Researcher: The target is a DUF1488 family protein from Vibrio: MSEWNFENSDRWYQVDPEQIKFDGEFNGIRCVFAVSVSEINDHFNSYDSRANAEENFDENQSFFYDLAIEAADGDEPEFDDDEPYFHFIDL

The starting binder is a nanobody, numbered sequentially along its chain: EVQLVESGGGLVQPGGSLTLSCAASGFIYHQGLWAWYRQAPGKKRELVAYIRSISGAWYMKSVKGRFTISRDNAKNSVYLQMNSLRAEDTAVYYCAALGITYLTWYWGQGTLVTVSS

Predicted starting complex, target first:
């Protein structure tokens, strides 16, 4: 059975480009997701700043976790001994 | 081309009920996610509720227990049942959907809900 787990997810900000990143697990394999700061703020019709993107993310964590699942659909993570499996979320 | 069309908005007294509907036309059989947003003047857009396929729905704190989101895949539609309406629920309500074929967001034009004595 395929199973996503975000119970121990962290999120962090990254520049170049400006993104909110966060992680989750698919069948025990760590996956990292990225979503653009400006796309988050456009989606919530908010002024485009890091602070607003972080607030919009933190207020809607379950939504972003479900978007991560949609972005990863059809891609089964494989063993990666050097890097986490990575997905972009388009918003 | 996909279009989302909301209906069901209007004027209602506090404590009243409304059902919002959103139907997709020209559409692919499968949506990844349906959502309702609202925006009042001077405020940012708020995520009110969303639903994936058959799994449970999510609701913002202030509407939980009063609003119910549901979907009808055969009609390519999503609904928002709004009960026990309050003045602070006054907003333009927007339907949105994530199409799974292209992972593209589609937005309706909005329907106004006014809760006033």
């Amino acid at each position: 059975m395929s199973e996503w787990n975000f119970e121990n997810s962290d999120r962090w900000y990254q520049v170049d480009p400006e993104q909110i990143k966060f992680d989750g697990e698919f069948n025990g394999i760590r996956c990292v997701f990225a979503v653009s700061v400006s796309e988050i703020n456009d989606h919530f019709n908010s002024y485009d700043s890091r602070a607003n993107a972080e607030e919009n993310f933190d207020e809607n964590q379950s939504f972003f976790y479900d978007l991560a699942i949609e972005a990863a659909d059809g891609d089964e993570p494989e063993f990666d001994d050097d890097e986490p499996y990575f997905h972009f979320i388009d918003l | 081309e996909v279009q989302l069309v909301e209906s069901g908005g209007g004027l209602v007294q506090p404590g009243g009920s409304l059902t919002l509907s959103c139907a997709a036309s020209g559409f692919i059989y499968h949506q990844g996610l349906w959502a309702w947003y609202r925006q009042a003047p001077g405020k940012k857009r708020e995520l009110v509720a969303y639903i994936r396929s058959i799994s449970g729905a999510w609701y913002m704190k202030s509407v939980k227990g009063r609003f119910t989101i549901s979907r009808d895949n055969a009609k390519n539609s999503v609904y928002l049942q709004m009960n026990s309406l309050r003045a602070e629920d006054t907003a333009v309500y927007y339907c949105a959907a994530l199409g799974i074929t292209y992972l593209t967001w589609y937005w309706g034009q909005g329907t106004l809900v006014t809760v006033s004595s």

Modeller: All structures and effects here are computed rather than measured, with each outcome drawn from comparing predicted interfaces.

Researcher: The binder's Trp105, in CDR3, rests against the target's His43, Phe63, Leu67 and Leu91. What does Trp105Asp do to affinity?

Modeller: Predicted affinity falls sharply. No reliable bound arrangement emerges, probably because a small, charged side chain suits this largely hydrophobic patch poorly.

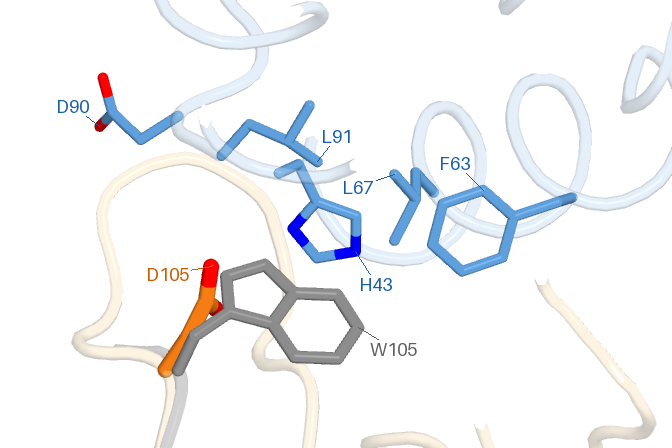
Trp105Asp overlaid on the earlier pose, with the old side chain gray, the new one orange, and target His43, Phe63, Leu67 and Leu91 blue. The close-ups each come from a single predicted structure, whose polar contacts are dashed; the text counts only contacts that most of the models share.

Researcher: Tyr50, in CDR2, lies against target Phe63 and Asp66, hydrogen-bonding to Asp66 and the backbone of Ser62 and Phe63. After Tyr50Gln, is binding tighter or weaker?

Modeller: Far weaker, the prediction suggests. The binder's placement becomes uncertain. Glutamine can hydrogen-bond, but presumably lacks the ring's reach and packing surface.

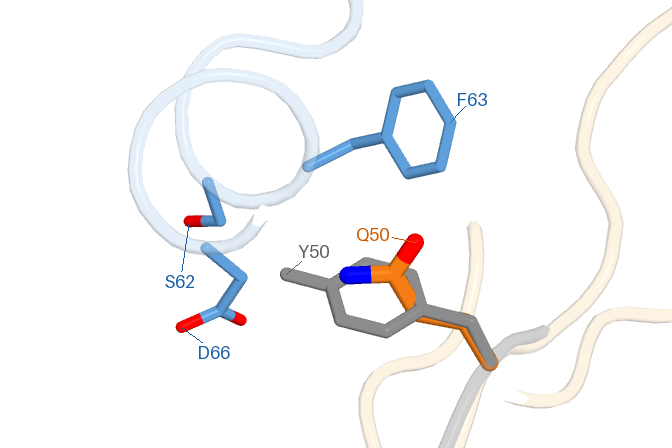
Tyr50Gln overlaid on the earlier pose, beside target Ser62, Phe63 and Asp66.

Researcher: Trp105Tyr puts a different aromatic where the binder meets target Phe63 and Leu67. How does it rank against the start?

Modeller: Below it in predicted binding. There is no dependable pose, so aromatic character alone seems insufficient without tryptophan's larger ring system.

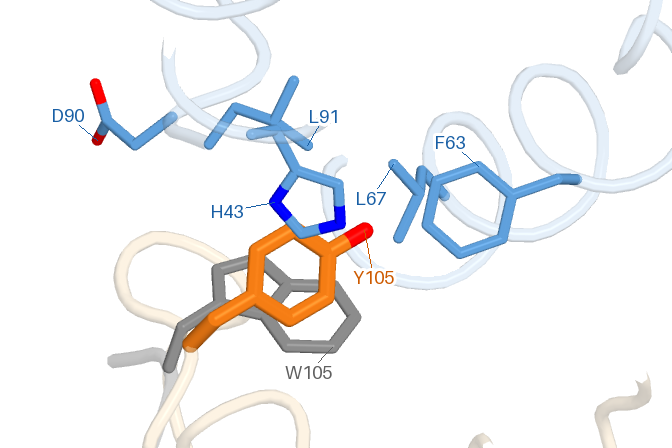
Trp105Tyr overlaid on the earlier pose, among target His43, Phe63, Leu67 and Leu91.

Researcher: Gly32Tyr/Trp105Thr changes that same tryptophan and a CDR1 glycine that grazes target Glu70. What happens to affinity?

Modeller: Computed affinity drops steeply, and the complex is poorly defined. Losing tryptophan could account for that, though Tyr32's share cannot be separated.

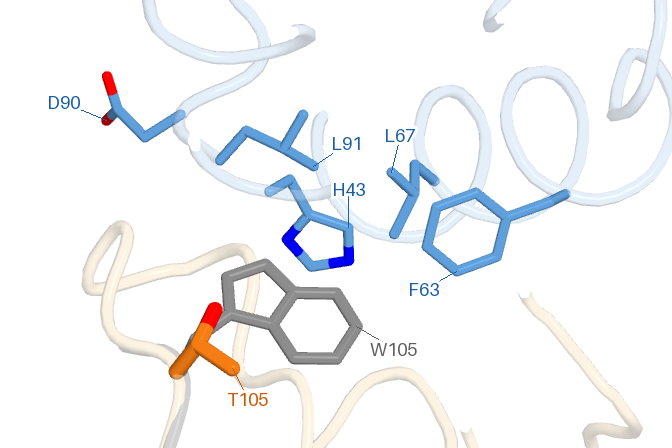
Trp105Thr overlaid on the earlier pose, near target His43, Phe63, Leu67 and Leu91.

Researcher: Arg52, in CDR2, forms salt bridges with target Asp66 and Glu70. Does Arg52His bind more or less avidly?

Modeller: More avidly, as modelled, making it the best design so far. His52 packs against both acids and hydrogen-bonds to Glu70, while binder Ser55 gains a hydrogen bond to Asp66. A compact ring may fit here better than a long, charged chain.

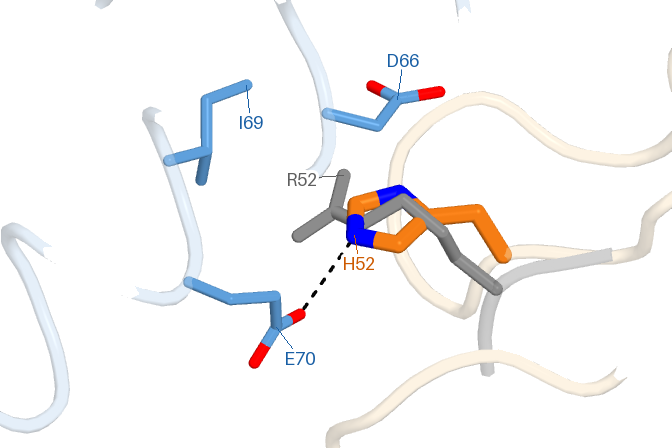
Arg52His with target Asp66, Ile69 and Glu70.

Researcher: Leu33Lys/Tyr50Val replaces a CDR1 leucine touching target Phe63 and the tyrosine bonded to target Asp66. Where does it rank against the His52 design?

Modeller: Far below in predicted binding, with no convincing docking. Either a charge beside Phe63 or the loss of tyrosine's contacts could be responsible.

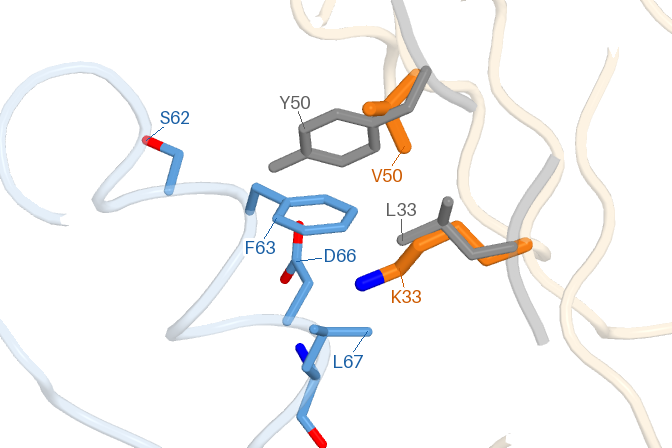
Leu33Lys/Tyr50Val overlaid on the earlier pose, by target Ser62, Phe63, Asp66 and Leu67.

Researcher: Binder Gly32 skims target Glu70, and Ser55 hydrogen-bonds to target Asp66. How does Gly32Ala/Ser55Phe affect affinity?

Modeller: Expected affinity decreases greatly, and no trustworthy pose remains. Phenylalanine cannot supply serine's hydrogen bond, and alanine may constrain the loop, but this step isolates neither.

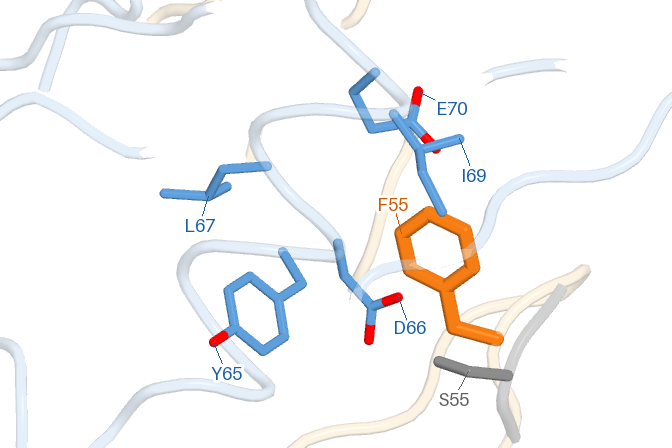
Ser55Phe overlaid on the earlier pose, near target Tyr65, Asp66, Ile69 and Glu70.

Researcher: In CDR3, Leu103 leans on target Glu70 and Ala71, while Trp105 covers the hydrophobic patch. Does Leu103Val/Trp105Ser strengthen or weaken binding?

Modeller: It greatly weakens predicted binding, leaving the binder's position unresolved. Both side chains shrink, and the result fits the earlier tryptophan losses, although valine may contribute.

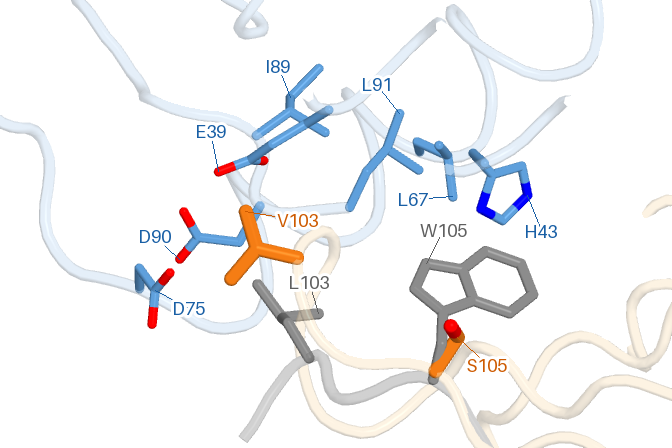
Leu103Val/Trp105Ser overlaid on the earlier pose, with target His43, Leu67, Ile89 and Leu91.

Researcher: Binder Leu33 contacts target Phe63. How does Leu33Ile compare with the best design so far?

Modeller: It ranks higher in predicted binding and is carried forward. Ile33 keeps Phe63 and also reaches target Asp66 and Leu67, while binder His52 gains a hydrogen bond to Asp66. Branching nearer the backbone seems to suit this helical surface.

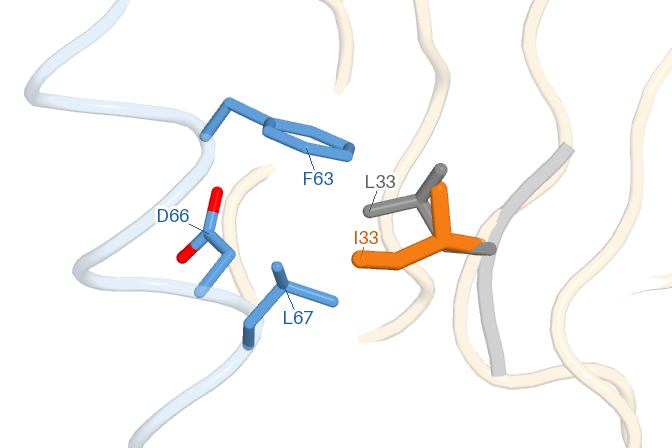
Leu33Ile with target Phe63, Asp66 and Leu67.

Researcher: Ile33Met/Ser53Asn changes that isoleucine and a CDR2 serine that brushes target Glu70. What is the effect on affinity?

Modeller: Modelled affinity decreases. Met33 touches the same residues as isoleucine, Asn53 makes no lasting contact, and binder His52 loses its hydrogen bond to target Asp66. That loss may matter, but either substitution could cause it.

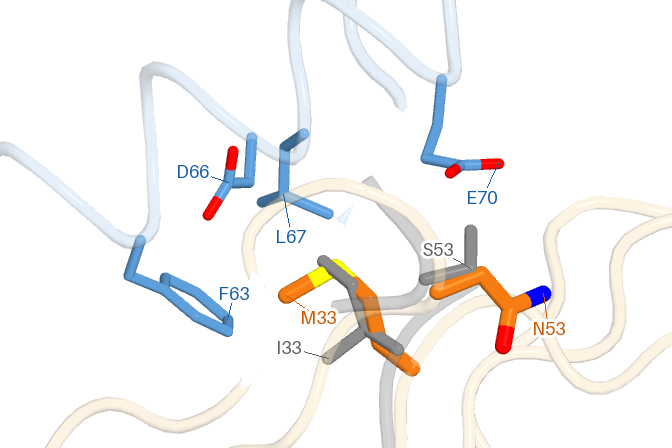
Ile33Met/Ser53Asn with target Phe63, Asp66, Leu67 and Glu70.

Researcher: In CDR2, His52 hydrogen-bonds to target Asp66 and Glu70, and Trp58 lightly touches target Glu59, Asn60 and Ser62. Is binding tighter or looser after His52Arg/Trp58Ala?

Modeller: Much looser, by prediction. Arginine restores the salt bridges and binder Ile33 reaches Glu70, but Ala58 has no stable contact and binder Ser55 loses its bond to Asp66. Both substitutions may cost something.

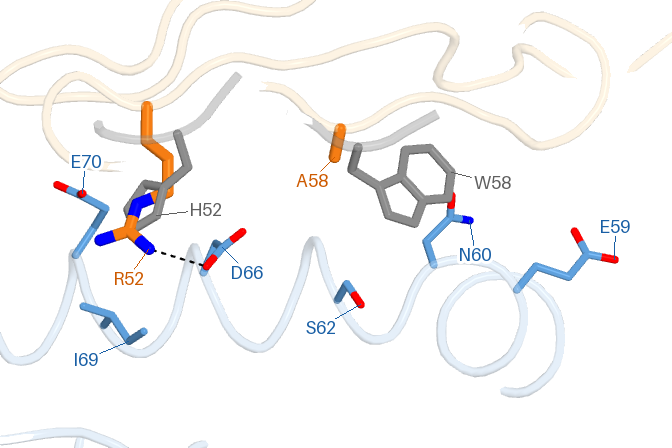
His52Arg/Trp58Ala with target Glu59, Asn60, Ser62, Asp66 and Glu70.

Researcher: Trp58Leu alters only that lightly engaged binder tryptophan. Where does it rank?

Modeller: Below the best design so far in computed binding. Leucine just grazes target Ser62 and Asp66, and such marginal contacts do not explain the decline.

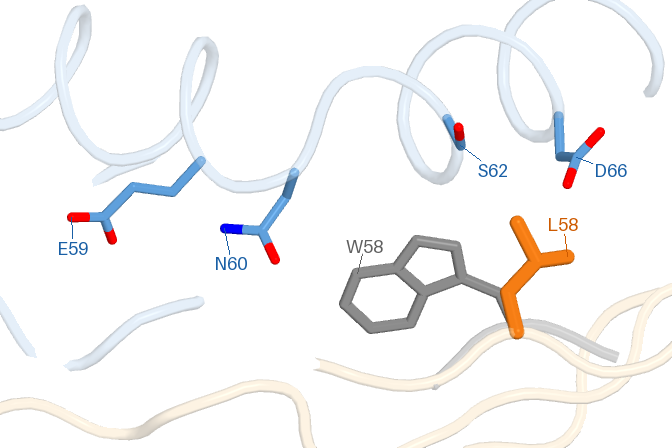
Trp58Leu with target Glu59, Asn60, Ser62 and Asp66.

Researcher: Binder His52 sits against target Asp66, Ile69 and Glu70. What does His52Lys do to affinity?

Modeller: Predicted affinity falls a long way. Lysine contacts only Asp66, forming a salt bridge. Binder Ser55 loses its hydrogen bond, and Ile33 trades target Leu67 for Glu70. Charge apparently cannot replace histidine's fit.

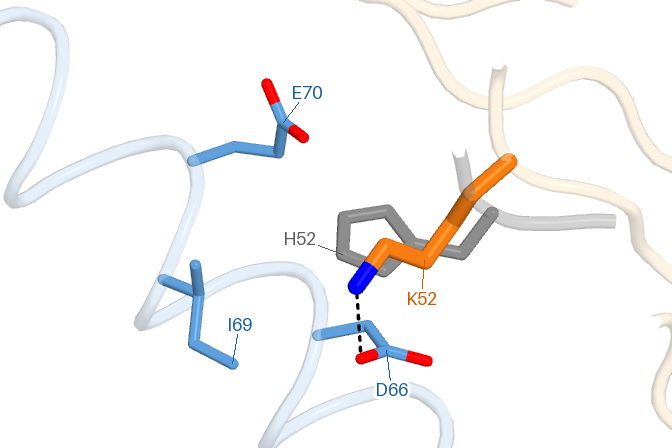
His52Lys with target Asp66, Ile69 and Glu70.

Researcher: Binder Tyr50 now packs and hydrogen-bonds along target Ser62, Phe63 and Asp66. With Ile33 and His52 present, does Tyr50Gln bind more or less avidly?

Modeller: Far less avidly, as computed. Again the binder has no settled placement, suggesting that the retained substitutions cannot compensate for losing the ring.

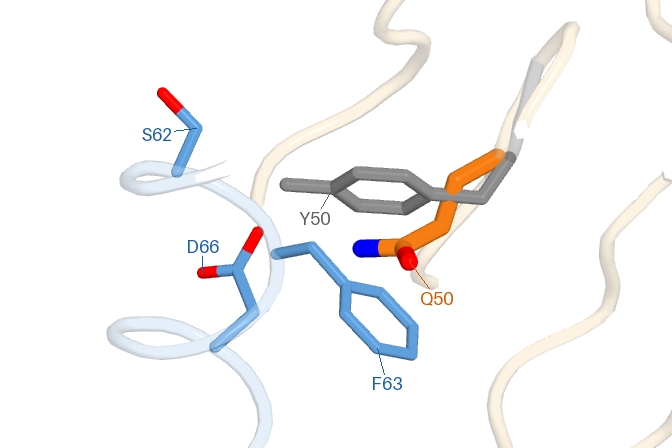
Tyr50Gln overlaid on the earlier pose, beside target Ser62, Phe63 and Asp66.

Researcher: His52Arg alone replaces the histidine bonded to both target acids, leaving binder Trp58 intact. How does it rank?

Modeller: Far below the best design so far in predicted binding. Salt bridges to Asp66 and Glu70 return, but binder Ser55 loses Asp66 and Ile33 loses target Leu67. Arginine is therefore costly by itself, perhaps because, like lysine, it unsettles its neighbours.

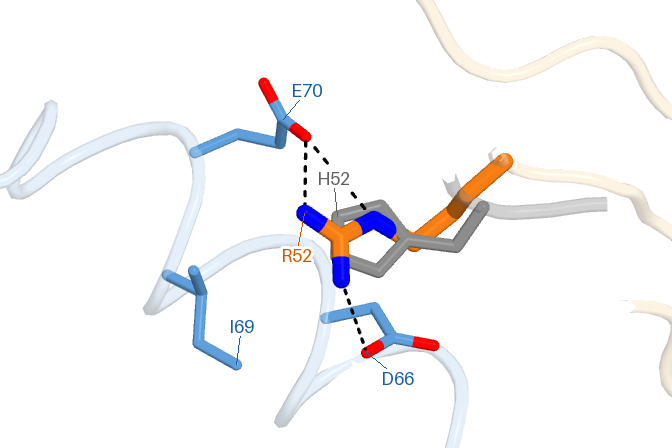
His52Arg with target Asp66, Ile69 and Glu70.

Researcher: Binder Ser53 only brushes target Glu70, while Leu98 in CDR3 packs against it. How does Ser53His/Leu98Val affect affinity?

Modeller: Predicted affinity increases, and both substitutions are kept. His53 grazes Glu70, and Val98 grazes target Leu67. Binder Ile33 now packs against Glu70, and Trp105 hydrogen-bonds to the backbone of target Asp90. The benefit may be indirect, and neither substitution can be credited alone.

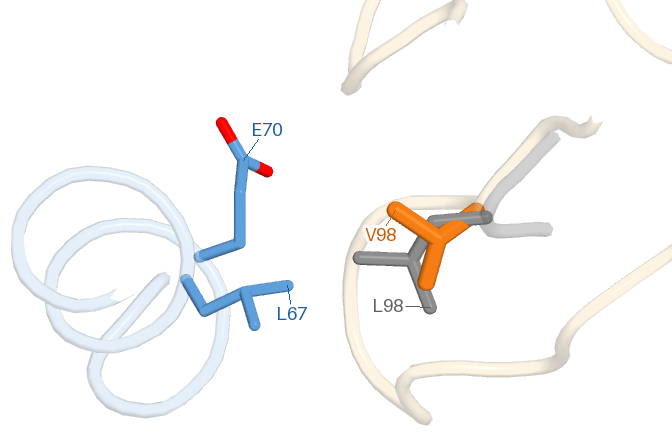
Leu98Val with target Leu67 and Glu70.

Researcher: Binder Leu103 meets target Glu70, Ala71 and Ile89, and Tyr50 still lies along target Ser62, Phe63 and Asp66. Does Tyr50Gly/Leu103Ile tighten or loosen binding?

Modeller: Modelled binding loosens greatly, with no reliable complex. Removing tyrosine's whole side chain is the likely cause, although isoleucine's effect is not isolated.

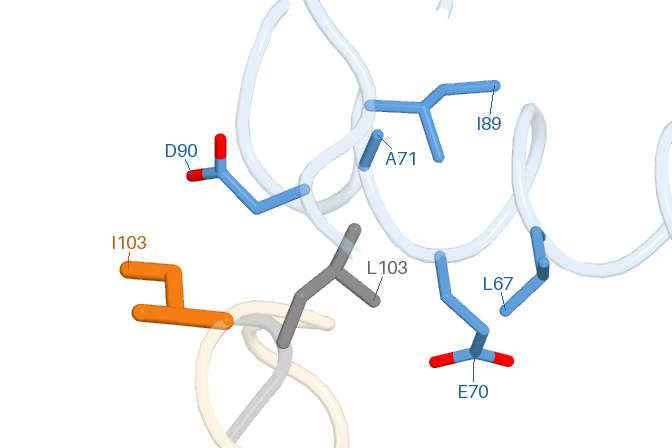
Leu103Ile overlaid on the earlier pose, near target Glu70, Ala71 and Ile89.

Researcher: Binder Ser55 hydrogen-bonds to target Asp66. Where does Ser55Thr stand against the best design so far?

Modeller: About level in predicted binding, so serine stays. Threonine keeps the bond and adds packing against Asp66, while binder His52 loses its bond to that residue. These changes may offset each other.

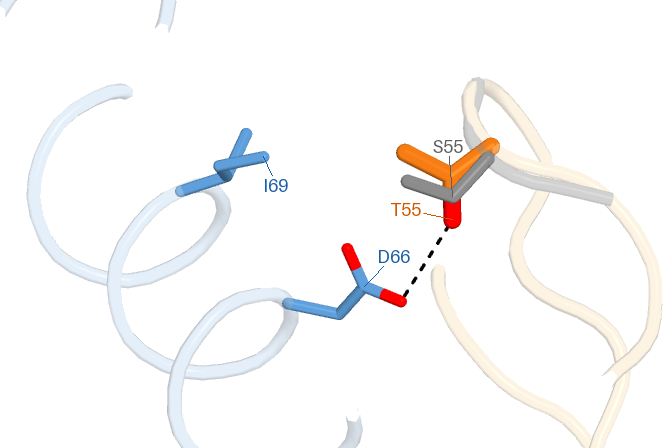
Ser55Thr with target Asp66 and Ile69.

Researcher: Which design is best overall?

Modeller: The one carrying Leu33Ile/Arg52His/Ser53His/Leu98Val, which has a confidently modelled interface and ranks far above the start in predicted binding: EVQLVESGGGLVQPGGSLTLSCAASGFIYHQGIWAWYRQAPGKKRELVAYIHHISGAWYMKSVKGRFTISRDNAKNSVYLQMNSLRAEDTAVYYCAAVGITYLTWYWGQGTLVTVSS

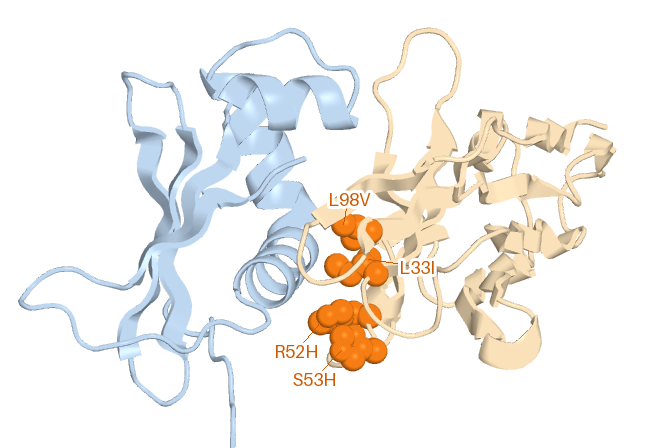
The whole final complex, with the target pale blue, the binder pale orange, and side chains that differ from the start as orange spheres.

Researcher: What does this target want from a binder?

Modeller: The predictions favor two aromatic anchors: Trp105 against the target's His43, Phe63, Leu67 and Leu91, and Tyr50 along its Ser62, Phe63 and Asp66. Around the target's Asp66 and Glu70, they favor isoleucine at binder position 33, histidine at 52 and a small hydroxyl side chain at 55. His53 and Val98 are supported only as a pair, and tryptophan is preferred to leucine at 58.

The binder's Leu103 adds packing but is never varied alone. Its framework residues Tyr37, Gln39, Lys44, Arg45, Leu47 and Trp107 also contact the target, mostly around His43 to Asn45, though no step tests alternatives.

The predictions argue against shrinking either anchor and against arginine or lysine at 52. Even beside acidic residues, close packing and hydrogen bonds appear to count for more than opposite charge.